Reshaping a nanobody against a putative Pectinatus phage protein

How should a binder cover a surface that mixes oily side chains with charged ones? Burying nonpolar groups is generally favourable, while polar groups taken out of water need new partners. A largely helical site on a putative phage protein from Pectinatus poses this problem to a nanobody. All structures and outcomes here are computed predictions about the interface, not measurements.

The target sequence is: MIVEITETKTYLRVDGDYDDALIKGLMLAGQEICLGILRVEESEADAKNEQLRTAIFYAVSYLYEHREEADHAALVRTLKALLSSIRKEAF

The starting nanobody is: QVQLVESGGGLVQPGGSLRLSCAASGIRFLILEAGWYRQAPGKQRELVARSNLVGTTNYADSVKGRFTISRDNDKSTVYLQMNSLKPEDTAVYYCNIDYLDIDTEEEGNSWGQGTQVTVSS

Folding the sequences together gives this model.
């Protein structure tokens, strides 16, 4: 997992533990979306890259706020923009 | 387009277990929702289990506590673990996936061709 639950809860401004199962699910979903956009597996990703971490937090926050009415196309569009600087894959 | 291939069906005795797999492939995509449906001869297709992107699951009453839907996004594969199988579970099992095309940002839906599950002594 690229991000940890404690820092994710800080980003979401969540104080309690009652949403932990939901938040862990959203962290995984957000990570999978971002890795899919980058065309990399978790083992290939730089877990300390700030743009990647920001994109994952954005996805989790969006899904946390909009889970029943999520516009997945708009979310992906925003994440593609946030991740555009990482797509320099000269490796 | 996303193509789905089910596997893991077969003949099993009552009380046995099977694990169905639904491998998705094709374009670059995200699985938004995934589910398993079944159809026995002479009956309508019915929902067995469905899961959405945020982890909410829904099960038919007849399978609650016995079946578990899961997925592995790294392998683009959806699973149905079927325990305590009964003759009434005999059917063709179909996988269905709602997906988002990452490149075009368009949503789509795909069905598998089905895998036979037979529970008989």
């Amino acid at each position: 997992m690229i991000v940890e639950i404690t820092e994710t809860k800080t980003y979401l401004r969540v104080d309690g533990d009652y949403d932990d199962a939901l938040i862990k699910g959203l962290m995984l979903a957000g990570q999978e979306i971002c890795l899919g956009i980058l065309r990399v597996e978790e083992s290939e990703a730089d877990a300390k890259n700030e743009q990647l971490r920001t994109a994952i937090f954005y996805a989790v926050s969006y899904l946390y706020e909009h889970r029943e009415e999520a516009d997945h196309a708009a979310l992906v569009r925003t994440l593609k923009a946030l991740l555009s600087s990482i797509r320099k894959e000269a490796f | 387009q996303v193509q789905l291939v089910e596997s893991g069906g077969g003949l099993v005795q009552p009380g046995g277990s099977l694990r169905l797999s639904c491998a998705a492939s094709g374009i670059r995509f995200l699985i938004l929702e995934a589910g398993w449906y079944r159809q026995a001869p002479g009956k309508q297709r019915e929902l067995v289990a469905r899961s959405n992107l945020v982890g909410t699951t829904n099960y038919a009453d007849s399978v609650k506590g016995r079946f578990t839907i899961s997925r592995d996004n790294d392998k683009s594969t959806v699973y149905l673990q079927m325990n305590s199988l009964k003759p009434e579970d005999t059917a063709v099992y179909y996988c269905n996936i709602d997906y988002l095309d990452i490149d075009t940002e368009e949503e789509g839906n795909s069905w598998g061709q089905g895998t036979q599950v037979t529970v008989s002594s």

Numbering runs sequentially along each chain, without an antibody scheme. Every change is made in the binder, and each round is compared with the incumbent, the best design so far.

Are Arg28Asp and Asp103Tyr worth making? Not for binding, which is expected to stay about the same, so the starting design stands. In CDR1, Arg28 hydrogen-bonds to the backbone of target Gly36 and Ile37 but lies against the target's similarly charged Arg39. Aspartate trades those bonds for a salt bridge to Arg39, perhaps an even exchange. In CDR3, Tyr103 keeps the backbone hydrogen bond to target Lys80.

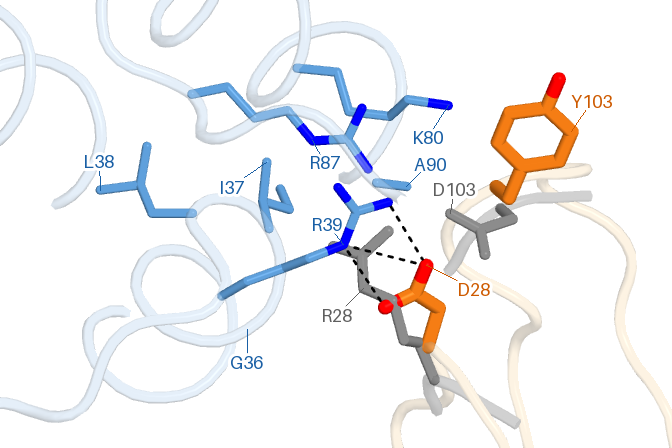
Arg28Asp and Asp103Tyr near target Gly36, Arg39 and Lys80, with old side chains gray, new ones orange and target residues blue. Here and below, any dashes link polar atoms that lie close in one sampled model; a bond that most other predictions lack is treated as absent in the text.

What verdict does Asp98Glu earn? Neutral: predicted binding is flat, and the change is set aside. Neither acid makes steady contact with the target from this CDR3 position.

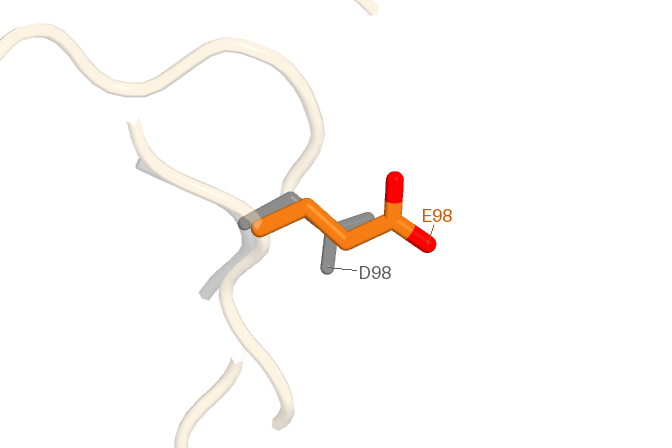
Asp98Glu, with no target residue close enough to draw.

Are Leu30Glu, Leu100Asp and Glu105Thr tolerated without loss of affinity? No, predicted affinity falls sharply, and the incumbent stays. Leu30 had rested on target Ile33, Leu100 on target His72, Ala73 and Val76, and Glu105 had paired with target Arg77 and Lys80. The variant cannot be placed reliably. Acids plausibly suit those largely nonpolar patches poorly, but no single change can be blamed.

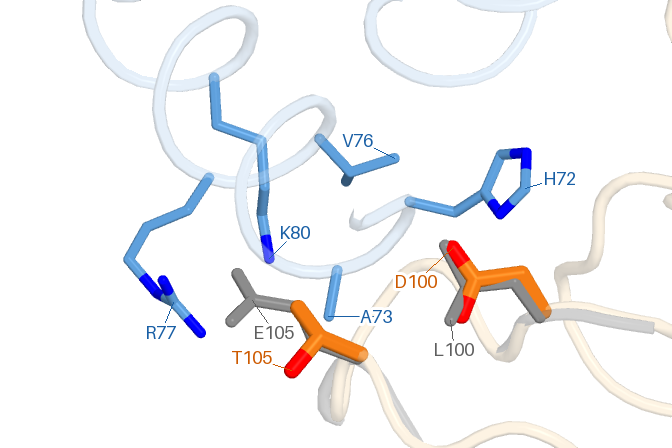
Leu100Asp and Glu105Thr laid onto the earlier design's pose, near target His72, Val76, Arg77 and Lys80.

How would Leu100Gly with Asp103Ala alter the interaction? The pair is predicted to weaken it greatly and is discarded. Glycine removes the side chain that covers target His72, Ala73 and Val76, whereas alanine could in principle keep the backbone bond to target Lys80. Lost packing is a reasonable guess, though the variant's position is too uncertain to tell.

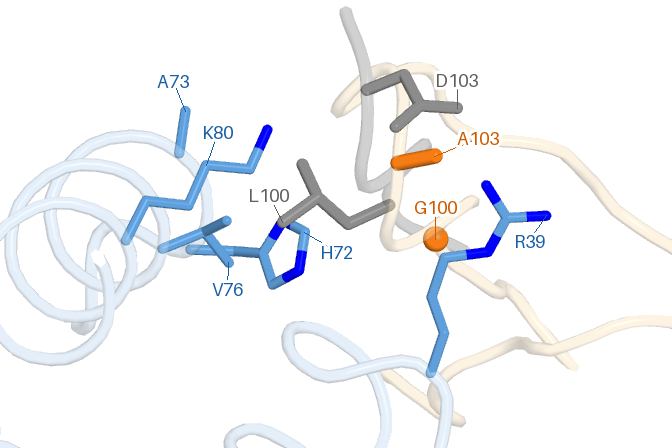
Leu100Gly and Asp103Ala with target His72, Ala73, Val76 and Lys80.

Is binding enhanced by Val54Tyr? Yes, it is predicted to improve, and this variant becomes the incumbent. In CDR2, valine touches target Leu26, while tyrosine also reaches target Leu22, Leu63 and Arg67. In this pose, the ring's wider coverage seems to outweigh the loss of binder Arg28's bond to target Gly36 and binder Leu53's contact with target Ala29.

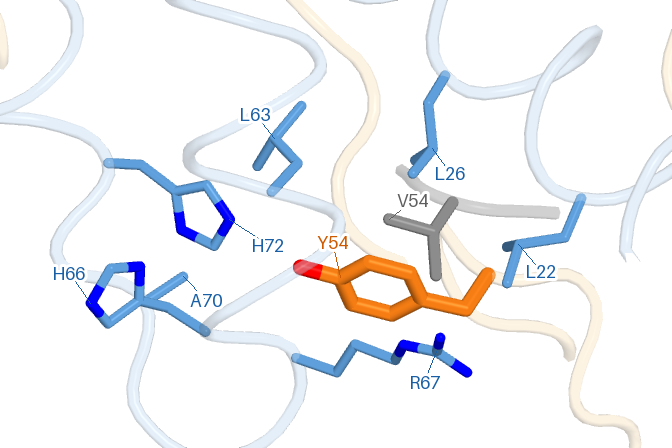
Val54Tyr among target Leu22, Leu26, Leu63 and Arg67.

Is it worth combining Asp98Glu, Leu100Ile and Glu107Val? Probably, yes: a gain in binding is predicted, and all three carry forward. The contacts do not explain it. Ile100 keeps target His72 but loses Val76, and neither Glu98 nor Val107 holds a steady contact, where Glu107 had grazed His72. Asp98Glu was neutral alone, which hints that the other changes, or the combination, matter.

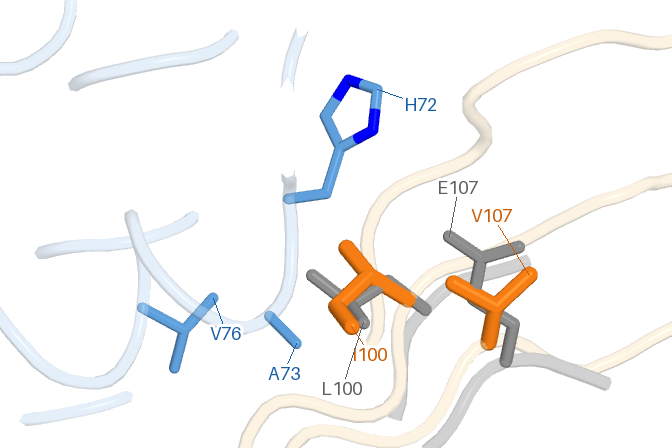
Leu100Ile and Glu107Val near target His72, Ala73 and Val76.

What is the verdict on Leu32Phe, Ile102Leu and Glu105Gly? Strongly unfavourable: computed binding drops far, and the incumbent holds. Binder Phe32 still meets target His72. Leu102, however, keeps only target Gly36, losing Ile33, Ile37 and a backbone bond to Lys80. Gly105 gains a backbone bond to target Ala73 but surrenders its packing and the salt bridges to target Arg77 and Lys80. The thinner CDR3 contact probably contributes.

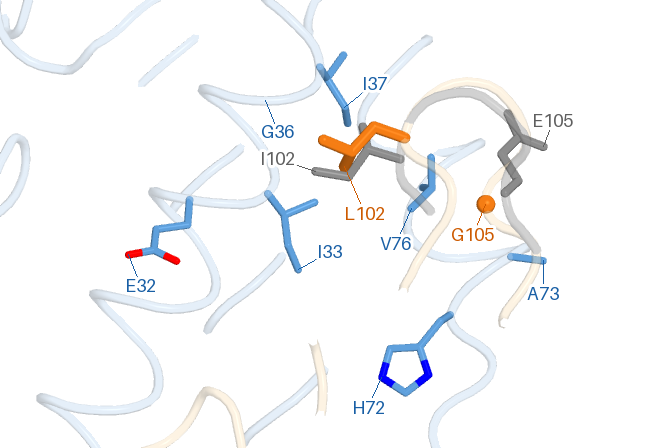
Ile102Leu and Glu105Gly with target Ile33, Gly36, Ile37 and Ala73.

Can the binder take Ile102Phe and Glu105Val without losing affinity? Yes, and modelled affinity even improves, so both join the incumbent. The pose shifts. Phe102 covers target Ile33, Gly36 and Ile37, as isoleucine did, and its backbone bond moves from target Lys80 to Arg87. Val105 gives up the salt bridges and lies against target Ile37 and Lys80. Glycine leaves a flat spot on a helix that may suit a ring, although the two changes cannot be credited separately.

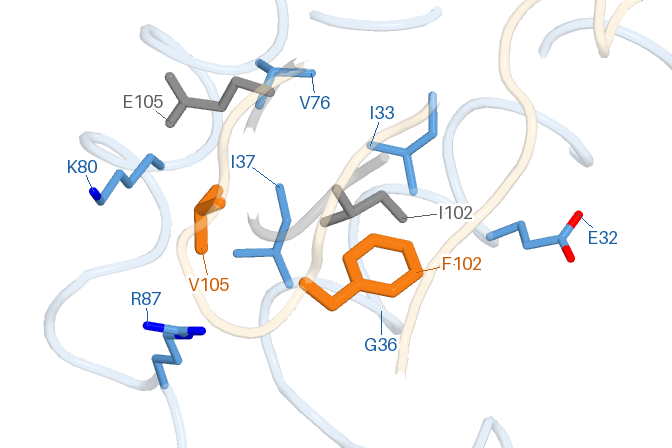
Ile102Phe and Glu105Val with target Ile33, Gly36, Ile37, Lys80 and Arg87.

What would Arg28Trp, Leu32Asn and Thr56Asp do to the interaction? They would weaken it severely, by prediction, and are dropped. The new contacts look attractive: Trp28 lies on target Gly36 and Arg39, Asn32 hydrogen-bonds to target His72, and Asp56 turns a glancing contact with target Arg67 into a salt bridge. But the pose moves, binder position 32 leaves target Ile33, and binder Glu33 and Glu98 both lose His72. Those losses may outweigh the gains.

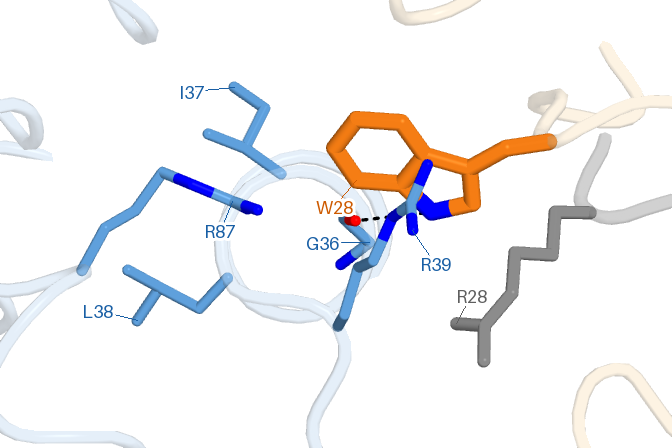
Arg28Trp near target Gly36, Ile37, Arg39 and Arg87.

Do Arg28Leu and Val107Ser enhance binding? No, predicted binding is much diminished, and neither is kept. Leu28 replaces repulsion from target Arg39 with packing. In the incumbent, though, Val107 now sits on target His72, Ala73 and Val76, and the small, polar serine holds none of them. The pose shifts and binder Glu98 loses its bond to His72, so disruption of this patch is a plausible cause.

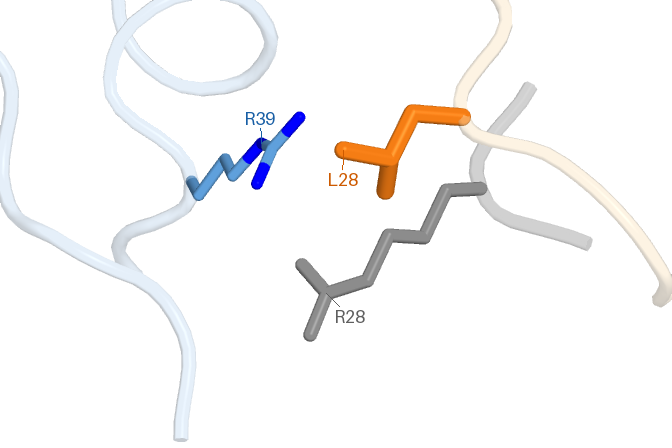
Arg28Leu beside target Arg39.

Would Leu32Ile, Tyr54Met and Phe102Leu be worthwhile? Probably not: binding is predicted to fall steeply, leaving the incumbent in place. Binder Ile32 loses target Ile33, Met54 loses target Ala29 and tyrosine's hydrogen bond to His72, and Leu102 loses target Ile33 and Ile37 as the pose shifts. Leucine at 102 has now missed those isoleucines in two settings, suggesting that shape matters as well as oiliness.

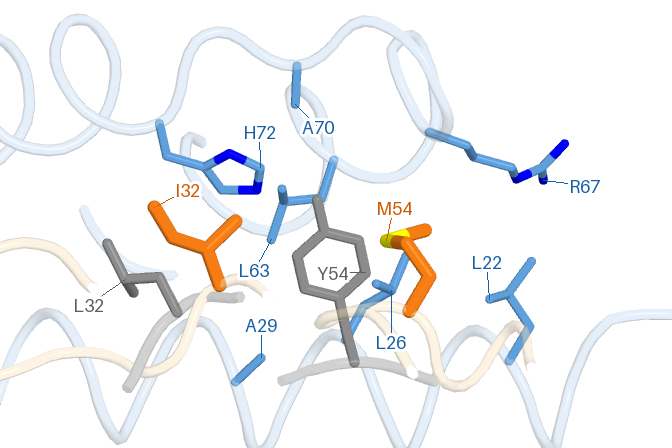
Tyr54Met and Leu32Ile with target Leu26, Ala29, Leu63, Arg67 and His72.

How should Leu53Ile with Tyr54Ala be judged? Favourably: computed binding rises, and the pair enters the incumbent. Ile53 keeps target Ala29 and Ile33 and adds Leu63. Ala54 retains only target Arg67, whose backbone now accepts a hydrogen bond from binder Thr56. The tyrosine that helped earlier is thus dispensable here, perhaps because isoleucine takes over Leu63 and a smaller neighbour lets the loop settle.

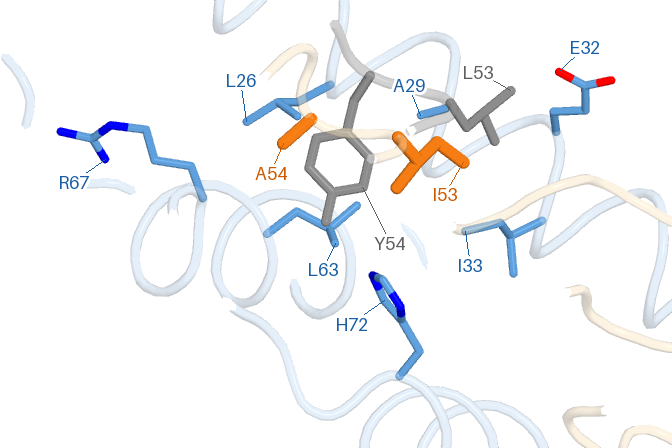
Tyr54Ala and Leu53Ile with target Ala29, Ile33, Leu63 and Arg67.

Is Arg50His tolerated with affinity intact? No, a loss is predicted, so arginine stays. From CDR2 it hydrogen-bonds to the backbone of target Glu68, which the shorter histidine apparently cannot reach. Binder Ala54 and Thr56 also lose their hold on target Arg67, suggesting that Arg50 helps seat the loop.

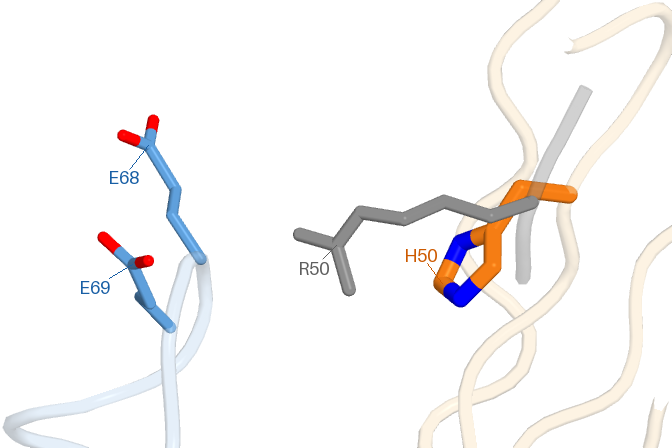
Arg50His near target Glu68 and Glu69.

How would Leu30Val affect the interaction? It is expected to make little difference, and Leu30 remains. Both side chains rest against target Glu32, so the smaller one seems able to do the same job.

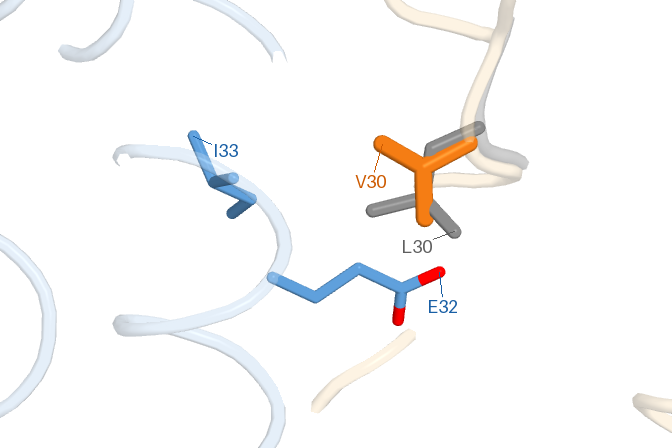
Leu30Val beside target Glu32 and Ile33.

Does the variant with Leu32Pro and Phe102Asn bind more strongly? No, it is predicted to bind far more weakly and is discarded. Pro32 still meets target His72, but Asn102 only brushes target Gly36 and Arg39, losing the isoleucines and the backbone bond to Arg87. A small amide is probably a poor cover for this nonpolar patch, though proline may also strain CDR1.

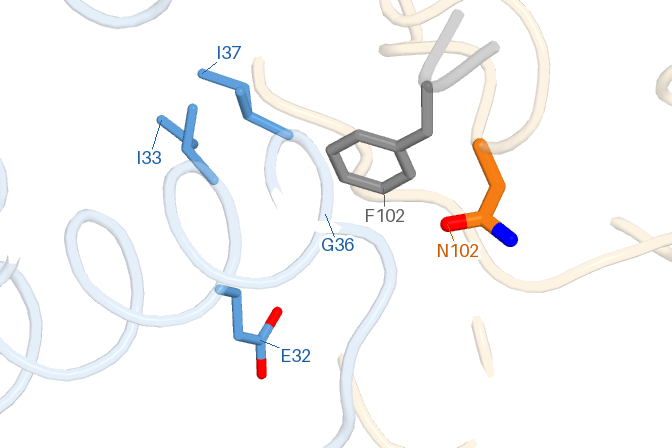
Phe102Asn with target Glu32, Ile33, Gly36 and Ile37.

Are Glu98Asp and Phe102Tyr worth adopting? Probably not: a large fall in binding is predicted, and the incumbent stands. Asp98 keeps the hydrogen bond to target His72 but no longer lies against it. Tyr102 gains a bond to the backbone of target Glu32 while losing target Ile33. Each conservative change sacrifices some packing, and either could be responsible.

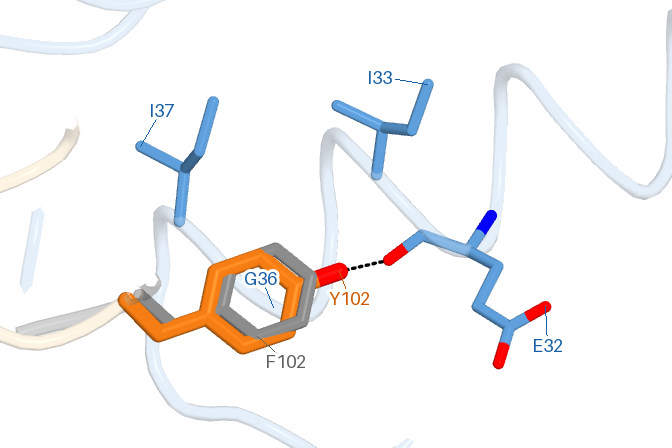
Phe102Tyr with target Glu32, Ile33, Gly36 and Ile37.

What verdict fits Leu30Tyr with Glu33Ser? Neutral: modelled binding is about level, and the incumbent continues. Tyr30 extends leucine's contact with target Glu32 to Ala29 and Ile33, but binder Ile53 loses Ala29, so coverage may simply be redistributed. Binder position 33 only grazes target His72 with either side chain.

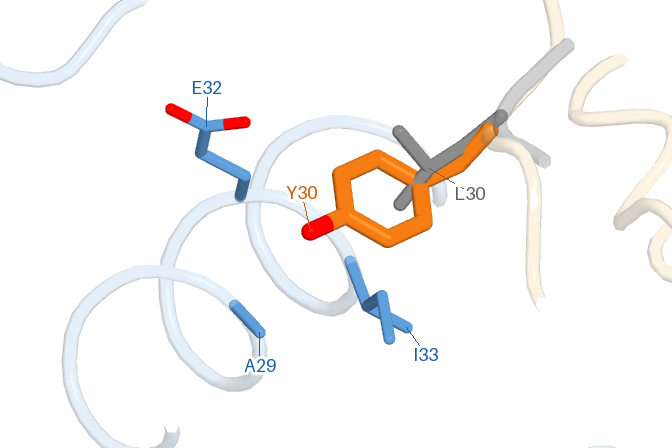
Leu30Tyr near target Ala29, Glu32 and Ile33.

Are Asn58Arg, Phe102Ser and Thr104Trp tolerated at no cost in affinity? No, much of the predicted affinity is lost, and none is kept. Arg58 loses asparagine's faint touch on target Glu68, Ser102 scarcely reaches target Gly36 and leaves Ile33 and Ile37, and Trp104 loses threonine's backbone bond to target Lys80. This fits a need for nonpolar bulk at 102 without isolating it.

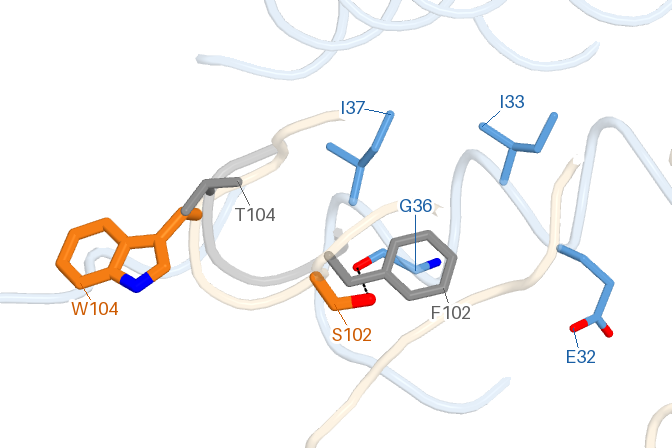
Phe102Ser and Thr104Trp with target Glu32, Ile33, Gly36 and Ile37.

How would Val105Phe change the interaction? It is predicted to weaken it greatly, so valine stays. Both residues contact target Ile37 and Lys80. With the ring present, however, binder Phe102 and Asp103 lose their backbone bonds to target Arg87, Phe102 bonds to target Arg39 instead, and binder Ile100 leaves Ile37. The extra bulk appears to displace neighbouring parts of CDR3.

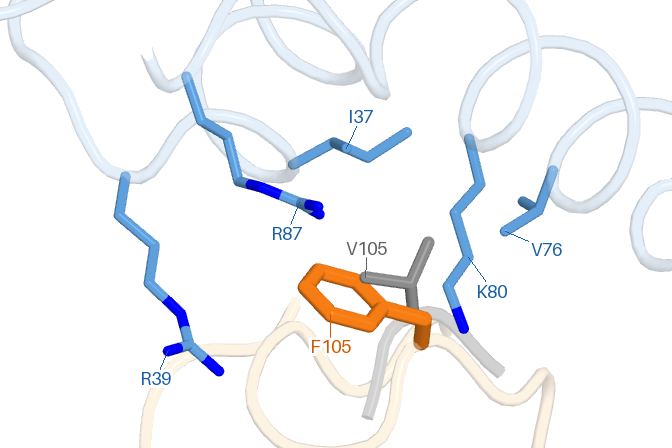
Val105Phe among target Ile37, Arg39, Val76, Lys80 and Arg87.

The best design overall carries Leu53Ile, Val54Ala, Asp98Glu, Leu100Ile, Ile102Phe, Glu105Val and Glu107Val. Its interface is modelled with confidence, and it is predicted to bind far better than the starting nanobody.

Its sequence is: QVQLVESGGGLVQPGGSLRLSCAASGIRFLILEAGWYRQAPGKQRELVARSNIAGTTNYADSVKGRFTISRDNDKSTVYLQMNSLKPEDTAVYYCNIEYIDFDTVEVGNSWGQGTQVTVSS

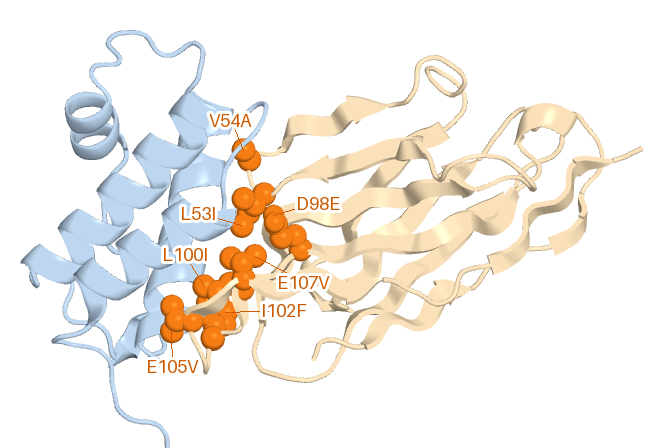
The whole final complex, with the target pale blue, the binder pale orange and side chains that differ from the start as orange spheres.

What, then, does this target want? The predictions favour a closely fitted, nonpolar CDR3 face: Phe102 over target Ile33, Gly36 and Ile37, with compact branched residues at 100, 105 and 107 across target Ile37, His72, Ala73, Val76 and Lys80. Backbone hydrogen bonds from binder positions 102 to 104 engage target Arg39, Lys80 and Arg87, while binder Glu98 and Leu32 meet target His72. In CDR2, they favour Ile53 paired with a small Ala54, and the long Arg50 reaching the backbone of target Glu68. Binder position 30 is more forgiving, accepting leucine, valine or, alongside Glu33Ser, tyrosine.

The clearest things to avoid, each tested alone, are histidine at 50 and phenylalanine at 105. Combined changes also argue against leucine, tyrosine or small polar residues at 102, glycine or aspartate at 100, serine at 107, and replacing binder Leu32. Overall, the predictions favour fitted packing supported by backbone hydrogen bonds over added bulk or extra salt bridges.